The starting design is a 118-residue nanobody set against a helicase C-terminal domain-containing protein from Clostridioides difficile. All structures and effects on binding described here are computed estimates, not measurements.

Target: MNPNINHSYLLGEIRDKFTFLRKALAATNPKKAIVFVNNEKNIEVLVSKLNYHNYKAIGIFGNMEKEDRKNAINKFKLGKAKILITTDLSARGLDIVDVSHVFNLDFPKSKNEYLHRCGRTARGNRSGNTISIITKKELDIIKDLQKEFNIVITPKTLQNGELIDIIK

Starting design: QWQLVESGGGLVQAGGSLRLSCTASGFTISKYLMGWYRQTAGNEREWVAFILSDGRTTYADSVKGRFTISRDNAKNTVYLQMNSLKPEDTAVYYCATHRPGSVFGLSWGQGTPVTVSS

Predicted complex (target, then binder):
Amino acid sequence: MNPNINHSYLLGEIRDKFTFLRKALAATNPKKAIVFVNNEKNIEVLVSKLNYHNYKAIGIFGNMEKEDRKNAINKFKLGKAKILITTDLSARGLDIVDVSHVFNLDFPKSKNEYLHRCGRTARGNRSGNTISIITKKELDIIKDLQKEFNIVITPKTLQNGELIDIIK
Amino acid sequence: QWQLVESGGGLVQAGGSLRLSCTASGFTISKYLMGWYRQTAGNEREWVAFILSDGRTTYADSVKGRFTISRDNAKNTVYLQMNSLKPEDTAVYYCATHRPGSVFGLSWGQGTPVTVSS
């Protein structure tokens, strides 16, 4: 695991995930971010809701028109879009790396997926951030990942527009 | 040129029903997310309902069970069936779409006013 990656998580309920994502994006103001979801069915709603709030998001999913897919990828590469929402499968076909932030809106289903998602940030000598939005079901998985990859995944909360560490 | 034209708004008594229509031109509605927002004076537009490209629907809590979004792909038209109307449903209703490759906000129609009297 690249030691320049800062790992953290936000603990919430499933119904809170969009609000946590939006507030985390506001708090971090990423130069470029990838948001991973496990089910592409949610991408259209997420992108539409973020862009109502002017976050300059684009989505990549399987039934997307070829022209729209090409335009979305180009806008993200050129920096006209700040936030890419996609799945592991759809991201595998994209030559997109060197983002400042990786968000796991849905926690990855395997440790290999976690590793591959993290590989999108902290390129060169830059630091990077991986922020996971989890429910109680993933707490044991977090412990396993910390042991497997010899990393700390810091619990954080949203307070007054900032991500702050949960101490204790 | 993408255009959305709403119709079907008007005055209706509380408990009544109204059906809004949104006809699209310049694109095929089945390929994109379509939706309805509503706005009262001095407030931001409030999300009401979406119909996704795959046909799934989702609703704001305030309208669940009373409103139904649907589409007729042959007519390139999205509908909002509004039942059990309440005075708080009074608003200008806007049809909206989002193109997945766009970083700009939603594309909107001109709006159709709905007034629910008690």

Numbering runs sequentially along each chain, without an antibody scheme. The binder's Leu33, Phe50, Leu52 and His98 cover the target helix spanning Glu44 to Tyr52, while its framework residues Tyr37 and Trp108 meet that tyrosine. CDR3 reaches toward a strand and a second helix. There, binder Arg99 forms a salt bridge with target Asp68, and nearby Lys31 of CDR1 pairs with target Glu65. Each variant is made from the best design so far, called the parent.

## Variant 1: F50Y/S102E

The F50Y/S102E variant is predicted to bind more loosely than the parent. Binder Tyr50 keeps phenylalanine's contacts with target Val45 and Lys49 but loses Ser48. Glu102, replacing a scarcely engaged serine, hydrogen-bonds to target Asn71 and, through its backbone, Lys75. The new bonds may not repay the cost of removing polar groups from water, although neither substitution is tested alone. The parent stays.

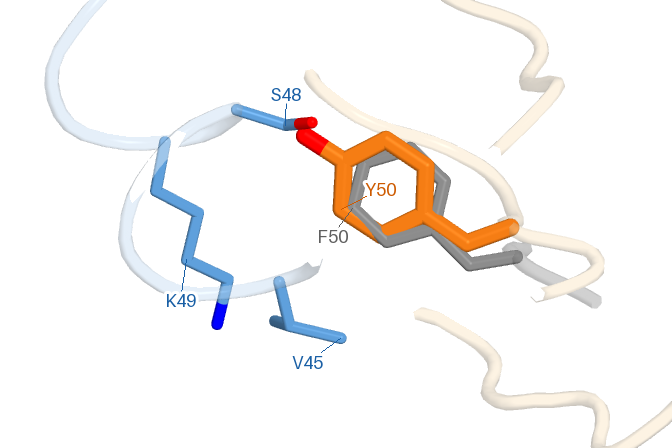
F50Y beside target Val45, Ser48 and Lys49, with the old side chain gray, the new one orange and target residues blue. The close-ups each come from a single predicted structure, whose polar contacts are dashed; the description keeps to bonds found in a majority of the models.

## Variant 2: L33Y/P100M

With L33Y/P100M, predicted binding deteriorates sharply. In the parent, Leu33 lies against target Glu44, Val45 and Ser48, and Pro100 against Phe61 and Met64. The variant cannot be placed reliably on the target and is dropped. Either larger side chain could crowd a close fit.

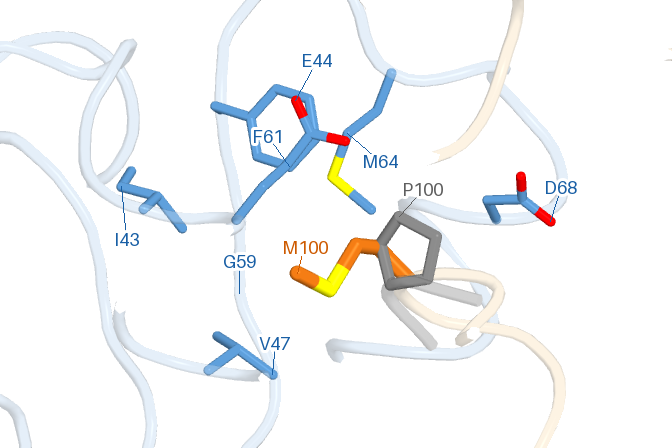
P100M among target Glu44, Val47, Phe61 and Met64.

## Variant 3: G101P

The G101P form is expected to grip the target far less tightly. The backbone of binder Gly101 hydrogen-bonds to target Lys75, whereas the variant has no dependable binding geometry. Proline restricts backbone angles and lacks an amide hydrogen, so it may prevent the turn this loop needs. Glycine stays.

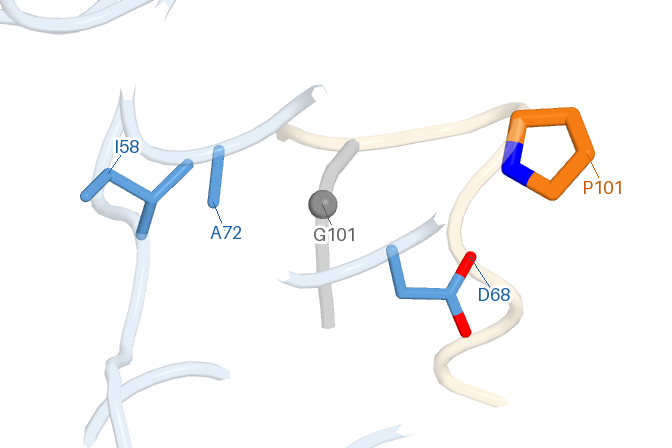
G101P laid onto the parent's pose, near target Ile58, Asp68 and Ala72.

## Variant 4: R56S/F104Y

The R56S/F104Y variant's modelled hold is about as firm as the parent's. Ser56 gives up arginine's packing and hydrogen bond with target Lys41, and binder His98 loses contact with target Val47. Neither ring at binder position 104 engages the target steadily. The Lys41 contact thus appears dispensable, but the parent is retained.

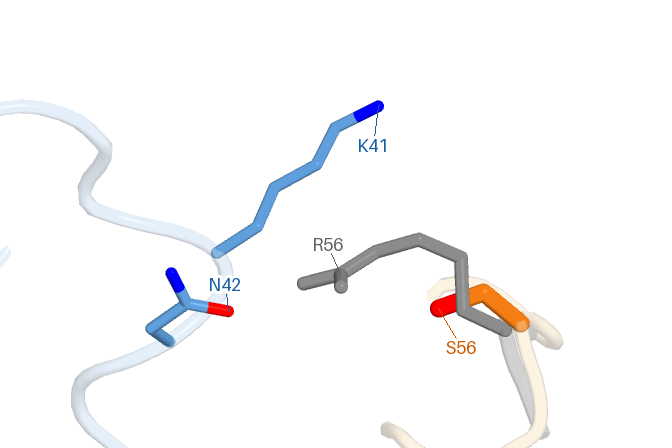
R56S beside target Lys41 and Asn42.

## Variant 5: G105D

With G105D introduced, computed affinity falls steeply. Binder Gly105 only grazes target Asn51, and the variant's placement is uncertain, so contacts explain little. The loop may need glycine's flexibility or lack room for a carboxylate. The substitution is discarded.

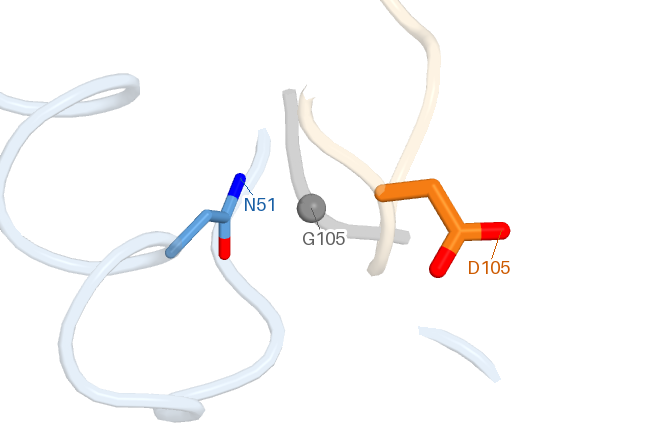
G105D near target Asn51.

## Variant 6: V103P

The V103P variant is predicted to bind far more tightly. Binder Val103 touches target Lys56 and Ala81; proline keeps these and adds Ile58, Lys75 and Lys80. Elsewhere, binder His98 settles against target Asn51, and Pro100 gains a backbone-to-backbone hydrogen bond with target Gly59. The ring plausibly steadies CDR3 while fitting a patch of nonpolar side chains and lysine hydrocarbon stems. This variant becomes the parent.

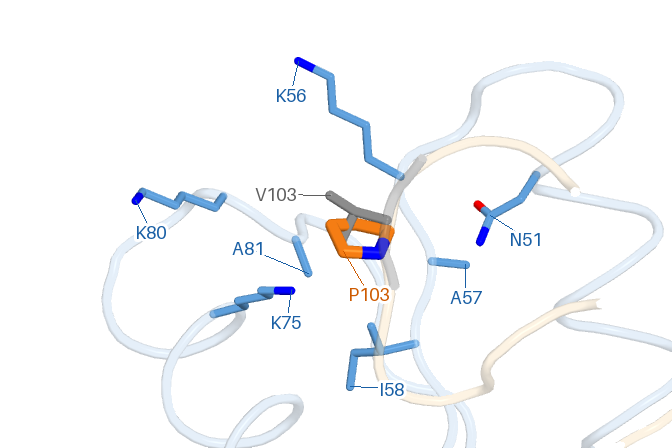
V103P among target Lys56, Ile58, Lys75, Lys80 and Ala81.

## Variant 7: L52T

With L52T, modelled binding deteriorates greatly. Binder Leu52 rests against target Val45, and with threonine no trustworthy arrangement emerges. The shorter, more polar side chain probably covers the valine poorly. Leucine is kept.

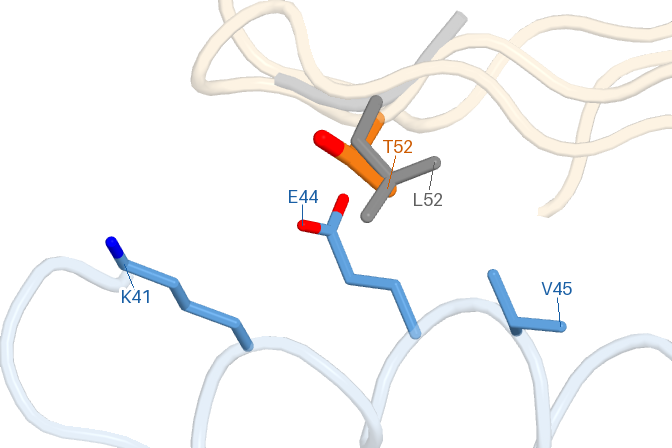
L52T beside target Lys41, Glu44 and Val45.

## Variant 8: P100A/S102Y

The P100A/S102Y form is expected to grip more tightly. Ala100 preserves the backbone bond to target Gly59 and the contact with Phe61, but releases Met64. Tyr102 trades serine's backbone bond to target Asn51 for packing against Asp68 and Asn71. The backbone of binder Gly101 now bonds to target Asn71 and Ala72, and that of Phe104 to Asn51. The loop seems to seat more fully against the second helix, and both substitutions are carried forward.

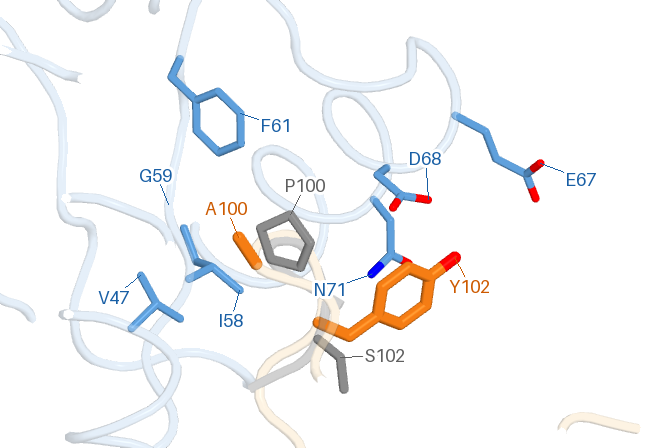
P100A/S102Y with target Gly59, Phe61, Asp68 and Asn71.

## Variant 9: A100L

Judged against the parent, the A100L variant's predicted hold is much looser. Leucine keeps target Phe61 and reaches Glu44 and Val47, while binder Leu106 gains target Asn51. However, the backbone bond to target Gly59 disappears. The added bulk probably lifts the loop off the strand, a loss that extra packing does not offset. Alanine stays.

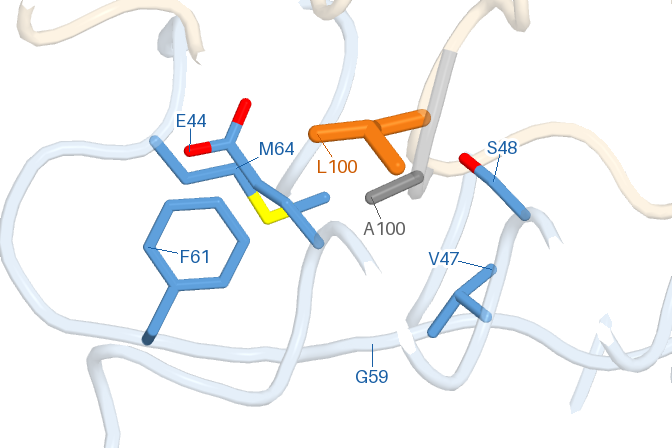
A100L among target Glu44, Val47, Gly59 and Phe61.

## Variant 10: A100W/P103Y

With A100W/P103Y introduced, computed affinity drops sharply. Trp100 spreads across target Glu44, Val47, Phe61 and Asp68 but forfeits the Gly59 bond, and Tyr103 leaves proline's patch unoccupied. The binder also loses the Arg99 salt bridge and the Gly101 backbone bonds, although its Phe104 finds target Lys56, Ala57 and Lys80. Together the large rings appear to displace the loop, and neither is kept.

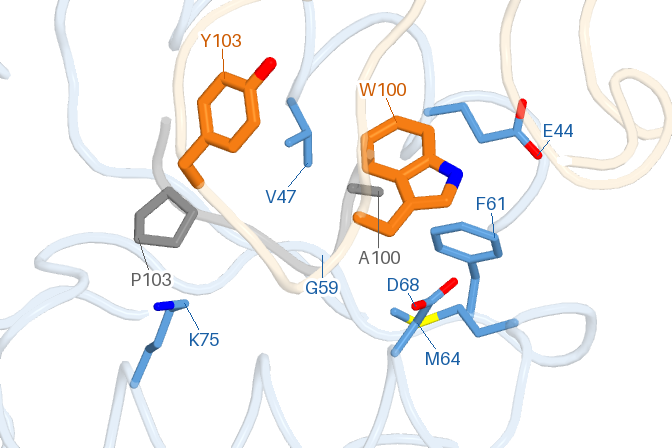
A100W/P103Y with target Glu44, Val47, Phe61, Asp68 and Lys75.

## Variant 11: K31V/A100H

The K31V/A100H variant is predicted to bind much more loosely. Val31 cannot form lysine's salt bridge and merely brushes target Glu44 and Glu65. His100 contacts target Phe61 and Asp68 but lacks the Gly59 bond, while binder Tyr102 parts from Asp68. Lost charge pairing and bulk at position 100 could both contribute. The parent stands.

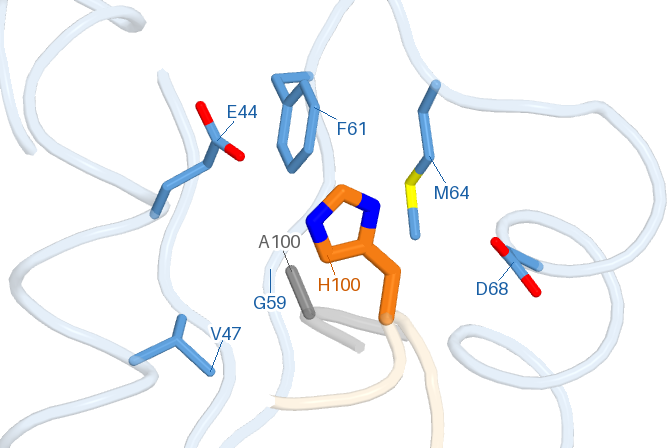
A100H near target Gly59, Phe61 and Asp68.

## Variant 12: R99H/F104Y

With R99H/F104Y, expected binding deteriorates severely. The parent's Arg99 pairs with target Asp68, and its Phe104 backbone bonds to Asn51; the variant has no reliable placement. Histidine is shorter than arginine and mostly neutral, and F104Y is tolerated in variant 4, so R99H is the likelier cause. That comparison involves a different parent, however. Both substitutions are dropped.

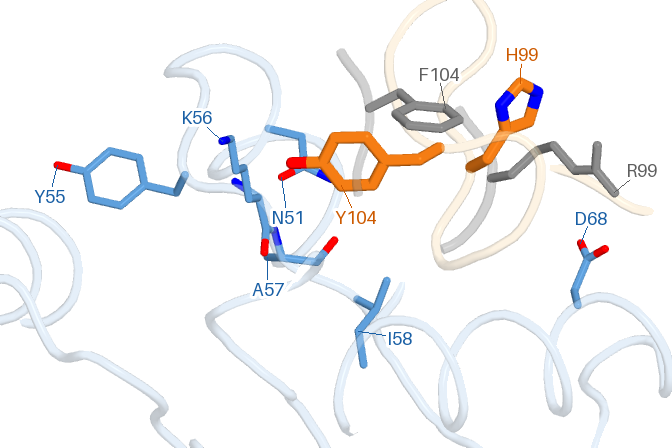
R99H/F104Y laid onto the parent's pose, near target Asn51, Lys56 and Asp68.

## Variant 13: G101V/L106H

The G101V/L106H form grips far less tightly in the prediction. In the parent, the Gly101 backbone bonds to target Asn71 and Ala72, and Leu106 leans on target Tyr52. The variant's contacts cannot be assigned with confidence. Valine may obstruct the close backbone approach, or histidine may suit the aromatic contact poorly. Neither is retained.

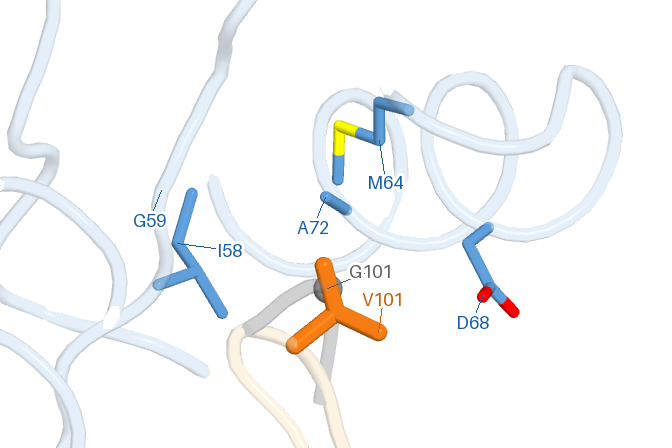
G101V among target Ile58, Asp68 and Ala72.

## Variant 14: H98F/F104M

The H98F/F104M variant's computed hold is looser than the parent's. Phe98 still lies against target Val47, Ser48 and Asn51 but cannot make histidine's hydrogen bond to Asn51. Met104 has no lasting contact, and the backbone bond to Asn51 passes to binder Pro103. Binder Leu33 also loses target Ser48. The missing histidine bond is a plausible cause, though it is not isolated. The parent stays.

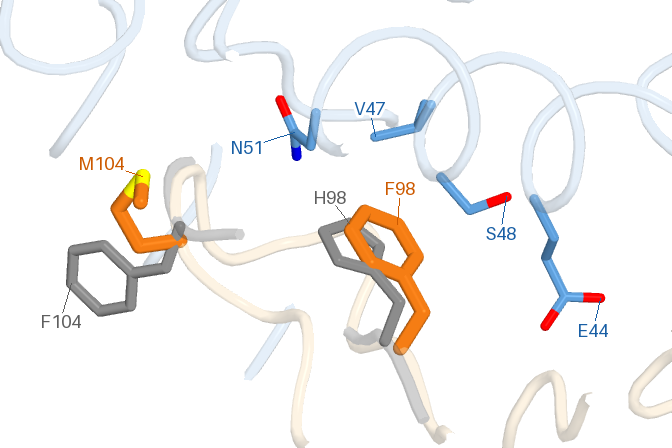
H98F/F104M with target Val47, Ser48 and Asn51.

## Variant 15: A100P

With A100P introduced, predicted affinity holds roughly steady. Proline exchanges alanine's contacts with target Gly59 and Phe61 for packing against Val47 and Ile58, so a compact residue can apparently manage without the Gly59 bond. Because this reversion costs little or nothing, Tyr102 probably supplies most of the gain in variant 8. The parent keeps alanine.

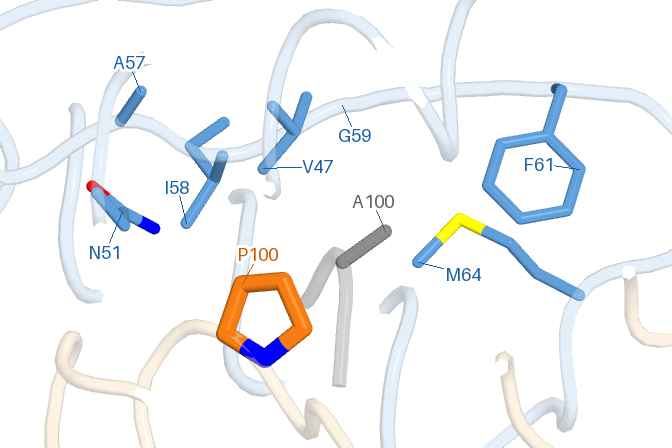
A100P among target Val47, Ile58, Gly59 and Phe61.

## Variant 16: F104N

The F104N variant is predicted to bind more tightly. Both residues bond to target Asn51 through the binder backbone, so the contacts do not explain the gain. A small polar side chain may suit an exposed loop position better than a hydrophobic ring. The substitution is kept.

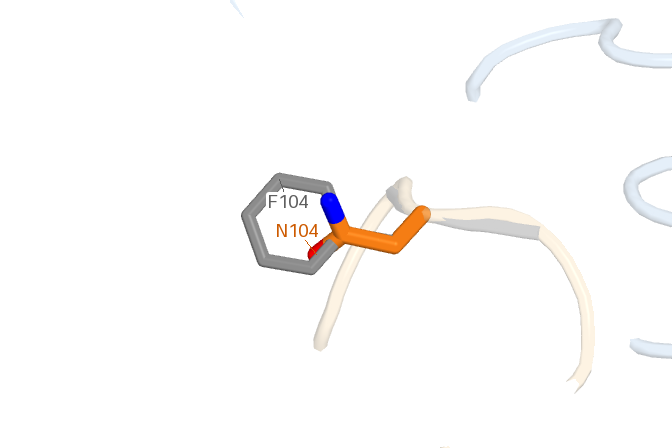
F104N, with no target residue close enough to be drawn.

## The resulting design

The best design carries P100A/S102Y/V103P/F104N. It has a confidently modelled interface and is predicted to bind far better than the starting design.

Final design: QWQLVESGGGLVQAGGSLRLSCTASGFTISKYLMGWYRQTAGNEREWVAFILSDGRTTYADSVKGRFTISRDNAKNTVYLQMNSLKPEDTAVYYCATHRAGYPNGLSWGQGTPVTVSS

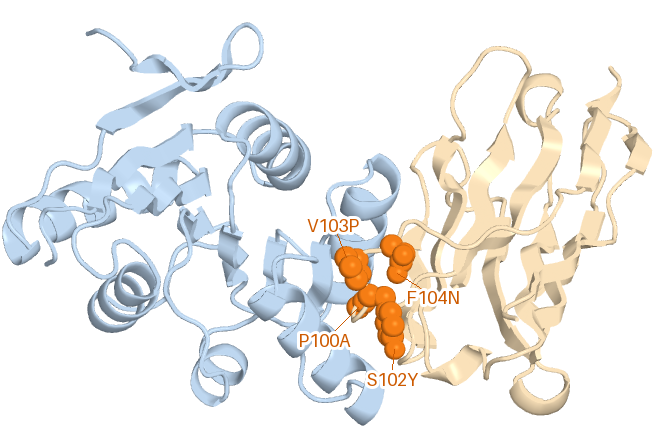
The final complex, with the target pale blue, the binder pale orange and side chains that differ from the start as orange spheres.

The predictions favor a binder that covers the target's Glu44 to Tyr52 helix with nonpolar and aromatic side chains, including binder Leu33, Phe50 and Leu52, with Tyr37, Leu106 and Trp108 around target Tyr52. They also favor keeping hydrogen-bonding His98 opposite target Asn51, and positive Lys31 and Arg99 opposite Glu65 and Asp68, although that evidence comes from paired substitutions.

Within CDR3, the preferred pattern is compact alanine or proline at 100, glycine at 101 and 105, tyrosine at 102, proline at 103 and polar asparagine at 104. The changes to avoid are bulk at 100, a short polar residue at 52, and rigid or charged replacements for the loop glycines. Extra side-chain contacts appear to help only when CDR3 can still lie close against the target.